Side-chain substitutions in a nanobody designed against Arabidopsis ribonuclease 3-like protein 2

The target was the double-stranded RNA-binding (DRBM) domain of ribonuclease 3-like protein 2 from Arabidopsis thaliana. The site lay mainly on its β-strands, where aromatic and aliphatic side chains sat among polar and charged ones.

Target sequence: EPIVTLDDLQKQPQPVSMLFKLCHKHKKRIDIKNWKDGNVSIAVIYLDDELLASGRAENKDIARLIAAKEALRKLSE

Starting nanobody sequence: QLQLVESGGGLVQAGGSMRLSCAASRNSGYYEVGWHRQAPGKQRELVAKILLDLISYADSVKGRFTISRDNTKNTVYLQMNSLKVEDTAVYYCAAYNHRTDDEYWGQGTQVTVSS

Here is the predicted structure of the unmutated complex.
């Protein structure tokens, strides 16, 4: 059974929070790392020590949001 | 310990092409892998780096160099086209883990561009 269902994707007002909640519910370790590369903020998401998704934006919160949406999409497949 | 081995360097005519390879001793998918170069008497500079779909290049090589990764071979490539004499340098592969701050470097491979 996928960690993230189509129903989960349709109900996501808070993608970062949803990602953490769903991964913890399924006993998966989730971690987000952030840093700057010039004027651009980078967010990278790990699931059980595997590199899962990334996001790039001028704003840190937007970079995290992009990464989380990509992670949710990959986990729904 | 992650070991990195560069290959593919050598002598090439200006305007020519060359591909460098950076082979990792084990799964390197967790690492941001970058190519750096150092010409005699100059500071080492970042040329290109890759992490997942995040790719960046130094301005001096944009449009001429392409970095790519083959995770099935744990290998990162640097395709260098339209080479110039000023591209002459020792090219180093480096891997950096943003979670742990671990960093590993290869021994380097010489690229010489003759006019």
């Amino acid at each position: 059974e996928p960690i993230v269902t189509l129903d989960d994707l349709q109900k996501q007002p808070q993608p970062v929070s949803m990602l953490f909640k769903l991964c913890h519910k399924h006993k998966k370790r989730i971690d987000i790392k952030n840093w700057k590369d010039g004027n651009v903020s980078i967010a990278v998401i790990y699931l059980d020590d595997e590199l899962l998704a990334s996001g790039r934006a001028e704003n840190k919160d937007i970079a995290r949001l992009i990464a989380a949406k990509e992670a949710l999409r990959k986990l729904s497949e | 310990q992650l070991q990195l081995v560069e290959s593919g360097g050598g002598l090439v005519q200006a305007g020519g092409s060359m591909r460098l390879s950076c082979a990792a001793s084990r799964n390197s998918g967790y690492y941001e892998v970058g190519w750096h170069r150092q010409a005699p008497g100059k500071q080492r500079e970042l040329v290109a780096k890759i992490l997942l779909d995040l790719i960046s290049y130094a301005d001096s090589v944009k449009g001429r160099f392409t970095i790519s990764r083959d995770n099935t071979k744990n290998t990162v490539y640097l395709q260098m086209n339209s080479l110039k004499v000023e591209d002459t340098a020792v090219y180093y592969c480096a891997a950096y883990n943003h979670r742990t701050d671990d960093e590993y470097w290869g021994q380097g491979t010489q690229v010489t561009v003759s006019s």

Every structure and outcome described here was computed, and none was measured. Residues are numbered sequentially along each chain, without an antibody numbering scheme.

In the starting design, which served as the first lead, the binder's CDR2 laid L51, L52 and L54 against the strands, while its K49 formed a salt bridge with target D37. CDR1 placed Y30 against target D49 and E50. From CDR3, H98 rested on target W35 and R99 paired with target D49.

The CDR2 variant L51F, L52D, D53T ranked level with the start and was not kept. F51 retained the contacts with target W35 and L51 and added V44. D52 exchanged packing on target L51 and A53 for a hydrogen bond to S54, but T53 lost its bond to that serine, and binder L54 lost contact with it too. These changes may have cancelled out.

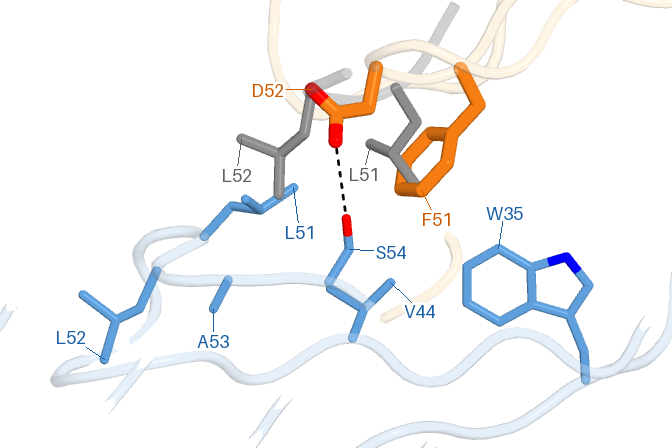
L51F and L52D near target W35, V44, L51 and S54, with old side chains in gray, new ones in orange and target residues in blue. These views use one predicted model apiece and draw its polar contacts as dashes; the discussion ignores those that don't recur across predictions.

L51S, L54Y and S56Y, also in CDR2, gave a large predicted loss, and the complex could not be modelled reliably. Binder L51 had covered target W35 and L51, binder L54 had lain against target I42, S54 and R56, and S56 had grazed target D37. Replacing one leucine with a small polar residue and the other with a bulky ring probably disrupted this packing.

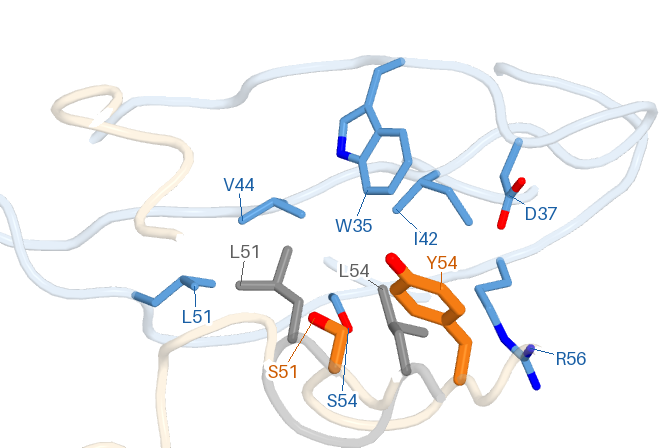
L54Y and L51S beside target W35, I42, L51, S54 and R56.

The combination L51I, D53Q and S56T scored above the start and became the current lead. I51 packed against target V44 and L51, where leucine had met W35 and L51, and Q53 preserved the hydrogen bond to target S54. T56 turned a marginal contact with target D37 into a hydrogen bond. Either that bond or the shifted packing could have helped.

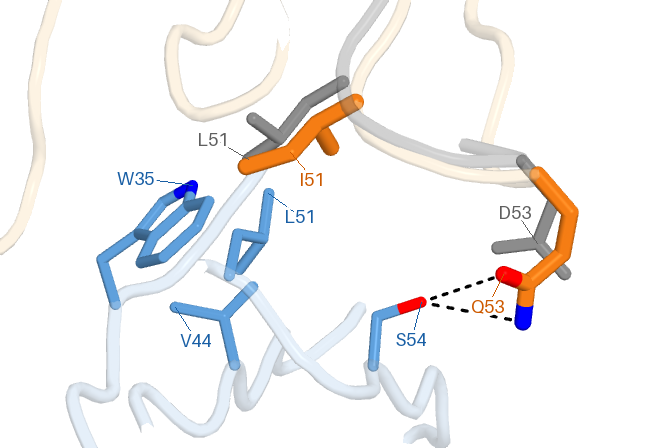
L51I and D53Q with target W35, V44, L51 and S54.

E32I in CDR1 with R99M in CDR3 ranked far lower than the current lead and had no dependable pose. E32 had only brushed target W35, whereas R99 had packed on target Y46 and formed a salt bridge with D49. Methionine cannot make that charge pair, a plausible cause, although E32I may have contributed.

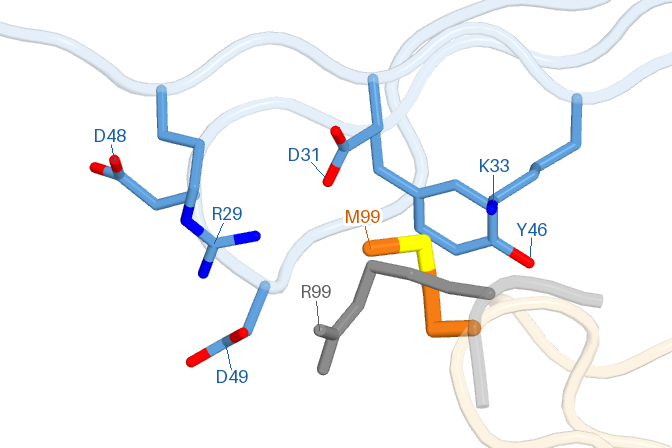
R99M laid onto the earlier design's pose, near target D31, Y46 and D49.

Together, E32Y, N97V and H98L were predicted to be very harmful, leaving the binder's placement uncertain. Binder E32 and N97 had made only glancing contacts with target W35 and Y46, respectively. H98 had rested on target W35 and shared a backbone hydrogen bond with Y46. Leucine may suit the tryptophan less well than a flat ring does, but its effect was not isolated.

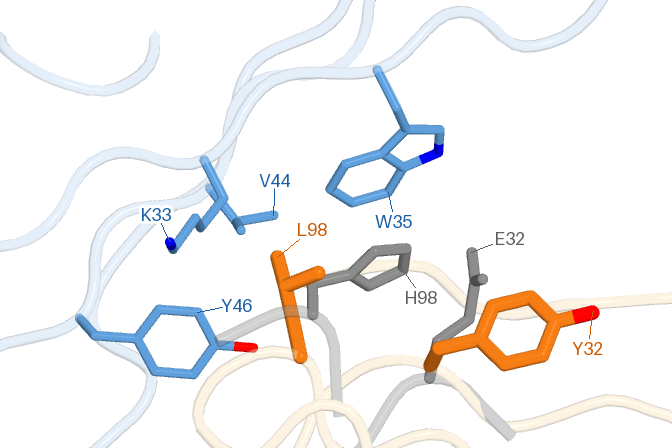
H98L and E32Y superimposed on the earlier pose, with target K33, W35, V44 and Y46.

The CDR2 pair L52N and T56V scored far below the current lead. N52 gained a hydrogen bond to target S54 but gave up leucine's contact with A53, and binder Q53 lost its own bond to the serine. Valine resembles threonine in shape but has no hydroxyl, and the hydrogen bond to target D37 disappeared. The new bond apparently did not offset these losses.

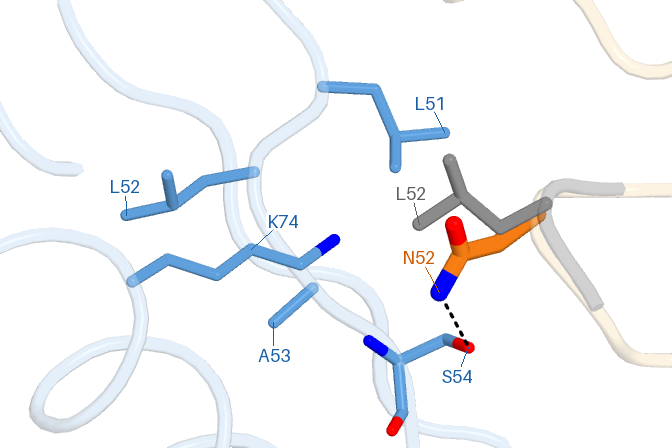
L52N beside target L51, A53 and S54.

Q53G with R99H was computed to be strongly unfavorable, and no convincing complex emerged. The substitutions removed the side chains that had bonded to target S54 and paired with target D49. Glycine may also have loosened CDR2, so the loss could not be assigned to histidine alone.

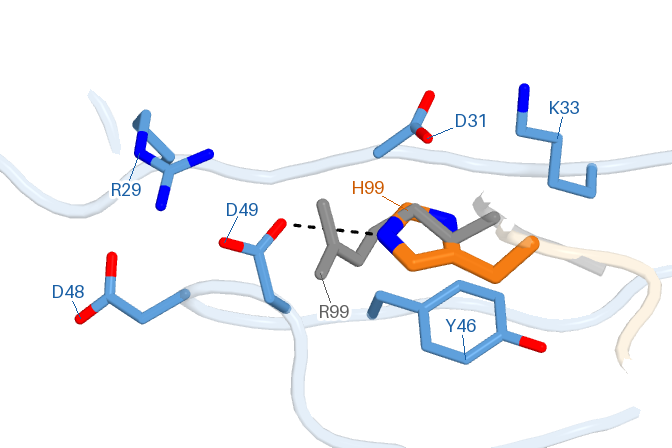
R99H among target R29, D31, Y46 and D49.

In CDR3, H98R and R99I produced a large predicted loss, with no reliable pose. The ring that had met target W35 was gone, as was the arginine paired with target D49. A positive charge one position earlier in the loop did not appear to compensate.

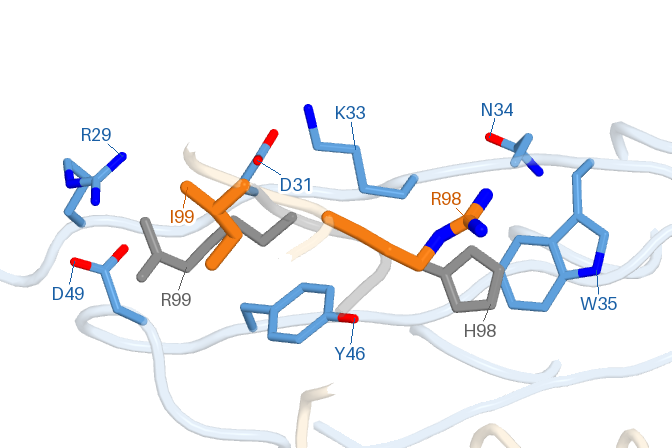
R99I and H98R near target K33, W35, Y46 and D49.

The single substitution I51R ranked far lower, and the binder could not be placed with confidence. Isoleucine had sat on target V44 and L51. This hydrophobic patch probably could not accommodate a long, charged side chain, which is costly to withdraw from water.

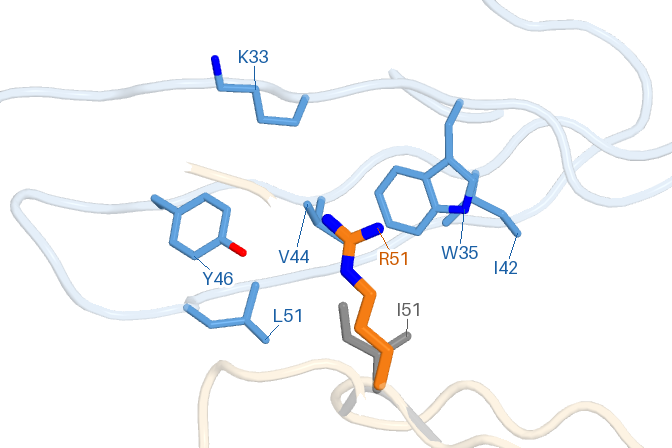
I51R laid onto the earlier pose, facing target W35, V44 and L51.

G29R, Q53H and R99H, one in each CDR, were predicted to be harmless overall, and the current lead stayed. Binder position 29 still only skimmed target L51, and H53 lost the hydrogen bond to target S54. H99 replaced the salt bridge with hydrogen bonds to target D31 and D49 while remaining against Y46. Binder Y30 also gained a bond to target E50, and H98 gained packing on target Y46. Histidine was thus tolerated at 99 in this company, perhaps because it still engaged the acidic residues.

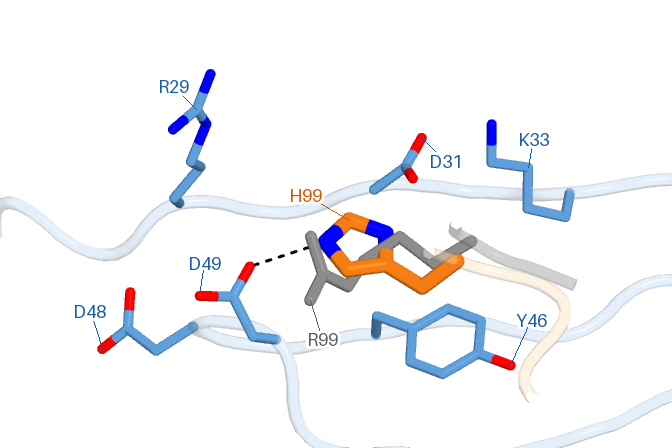
R99H with target D31, Y46 and D49.

On its own, L54T was computed to be strongly unfavorable and gave no trustworthy pose. Leucine had spanned target I42, S54 and R56. Threonine is shorter, more polar and branched nearer the backbone, so it probably could not cover the same surface.

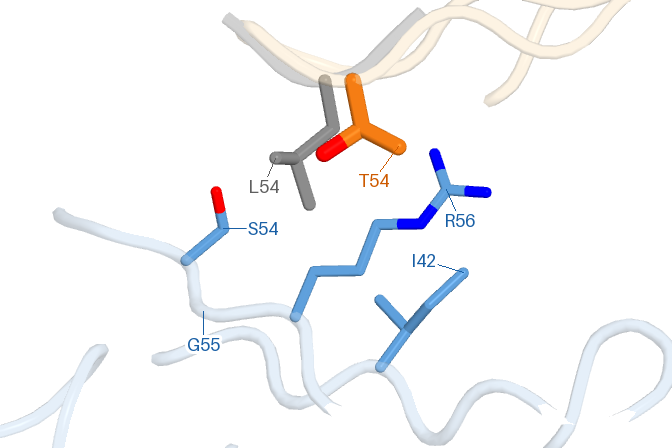
L54T beside target I42, S54, G55 and R56.

R99K scored about the same as the current lead and was not carried forward. Lysine kept the packing on target Y46 and the salt bridge with D49, added another with D31, and avoided arginine's close approach to the like-charged target R29. These apparent advantages brought no clear gain, suggesting that either basic residue served here.

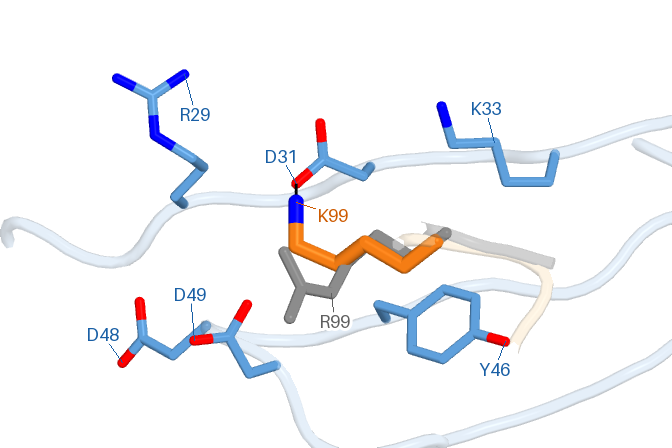
R99K near target R29, D31, Y46 and D49.

Y30M in CDR1 with L52V in CDR2 led to a large predicted loss and an unresolved binding mode. Y30 had lain against target E50 and L51, and binder L52 against target L51, A53 and S54. Losing the aromatic ring, shortening the leucine, or both may have been responsible.

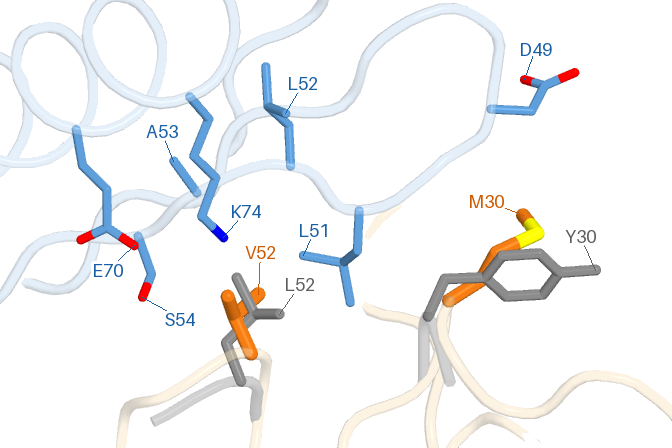
L52V and Y30M with target D49, L51, A53 and S54.

The variant carrying L52D and I55L ranked higher and became the current lead. D52 left target A53 but stayed against L51 and S54, hydrogen bonding to both the backbone and the side chain of that serine, a role suited to a carboxylate. L55 kept the backbone hydrogen bond to target R56. Elsewhere, binder Y30 reached target Y46, I51 reached target W35, and R99 traded packing on target D49 for a bond to the backbone of D48, while Q53 released target S54. Aspartate seemed the likelier contributor, but it was not tested alone and had brought no net gain alongside L51F and D53T.

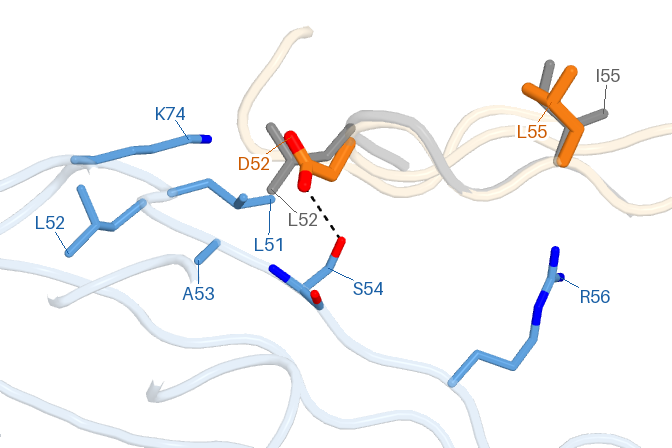
L52D and I55L along target L51, A53, S54 and R56.

D52K, L54P and L55D scored far below this new lead, without a credible pose. Lysine could not accept hydrogen bonds from target S54 as aspartate could. Proline removed the leucine lying on target I42 and may have distorted the neighboring backbone, where L55 had bonded to target R56.

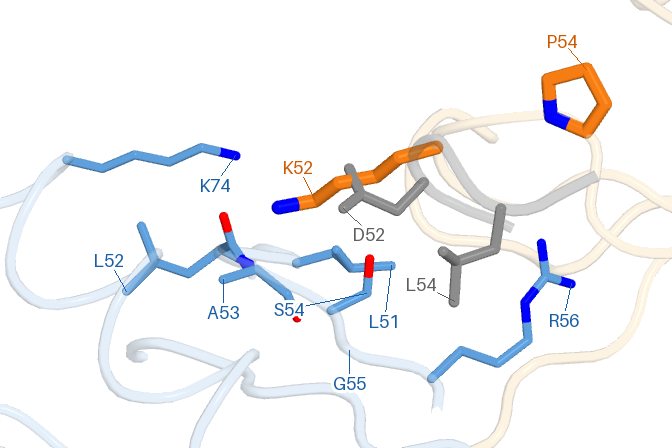
D52K and L54P superimposed on the earlier pose, near target L51, S54 and R56.

K49N with L54N was predicted to be very harmful, and the binder's position became uncertain. Neutral asparagine could not reproduce the salt bridge from K49 to target D37, and at 54 it offered little hydrophobic surface to target I42. Since changing L54 alone had already been costly, the importance of K49 remained unclear.

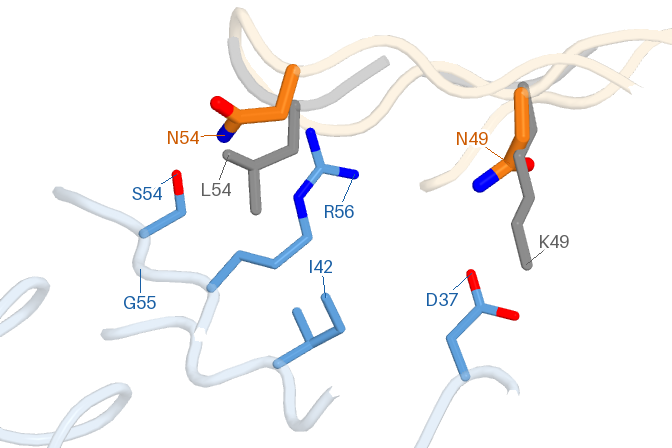
L54N and K49N laid onto the earlier pose, with target D37, I42 and R56.

A variant combining Y30R, L54D and H98Q ranked far lower and yielded no reliable complex. The original side chains had packed on target Y46, the patch around I42, and W35, respectively. Charged or polar replacements probably weakened this packing, and any attraction between D54 and target R56 was evidently insufficient.

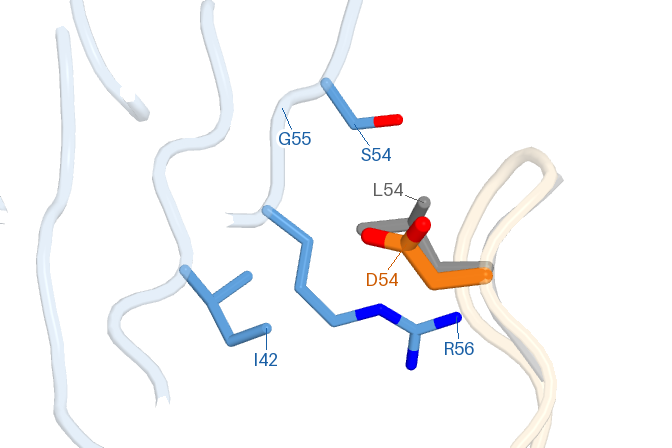
L54D on the earlier design's pose, beside target I42, S54 and R56.

L54F with H98F gave a large predicted loss, again with no settled pose. Phenylalanine may have been too bulky for leucine's place against target I42, S54 and R56, or a poor replacement for the polar histidine ring on target W35. Hydrophobic character at both positions did not seem to be enough.

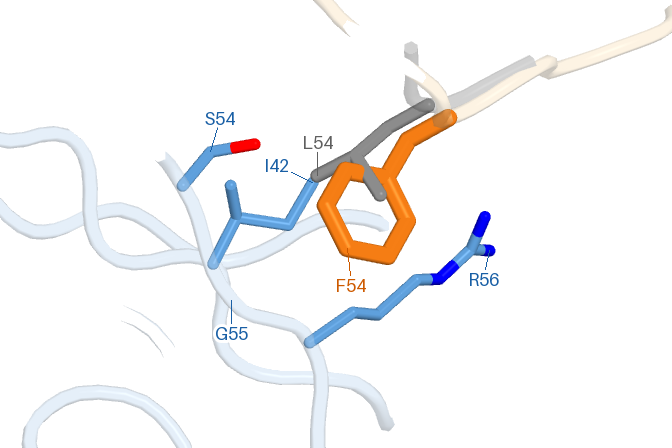
L54F near target I42, S54, G55 and R56.

Y30N in CDR1 was computed to be favorable and was kept. Tyrosine had simply rested on target Y46. Asparagine made a backbone hydrogen bond with that residue, bonded to the backbone of target D49 and L51, and packed against E50. Binder H98 regained its backbone bond with target Y46, while R99 resumed packing on target D49 and left the D48 backbone. The small amide probably matched the exposed backbone groups better than the large ring had.

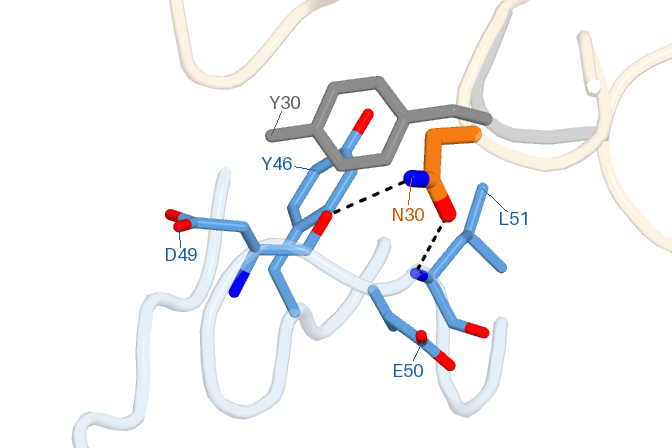
Y30N with target Y46, D49, E50 and L51.

This variant was the best overall. It carried Y30N, L51I, L52D, D53Q, I55L and S56T, ranked far higher than the start, and had a confidently predicted interface.

Final nanobody sequence: QLQLVESGGGLVQAGGSMRLSCAASRNSGNYEVGWHRQAPGKQRELVAKIIDQLLTYADSVKGRFTISRDNTKNTVYLQMNSLKVEDTAVYYCAAYNHRTDDEYWGQGTQVTVSS

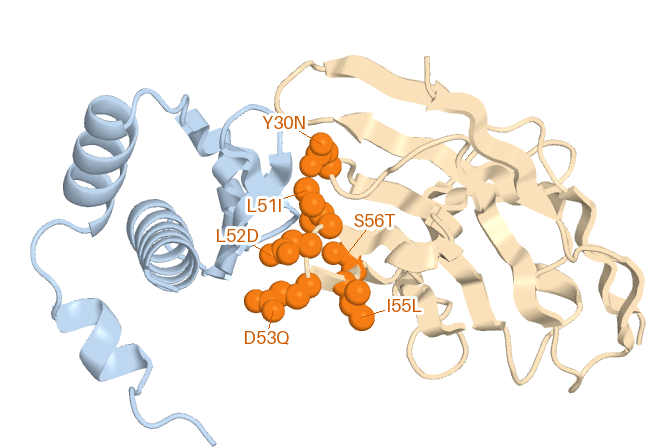
The final complex, with the target in pale blue, the binder in pale orange and side chains that differ from the start as orange spheres.

Against this target, the predictions favored aliphatic packing bordered by hydrogen bonds and charge pairs. The packing came from a hydrophobic residue at binder position 51, such as isoleucine, over target W35, V44 and L51, and from leucine at 54 against target I42, S54 and R56. Around them, the preferred design used N30 to bond to the target backbone, D52 to engage target S54, and K49 and T56 to meet target D37. In CDR3, it kept H98 on target W35 and a hydrogen-bond donor at 99 facing target D49, whether arginine, lysine or, in one combination, histidine. The clearest substitutions to avoid were arginine at 51 and threonine at 54. Every other replacement of L54, nonpolar residues at 99, replacements of H98 and valine at 56 also fared poorly in the predictions, though only in combinations that left their separate effects unknown.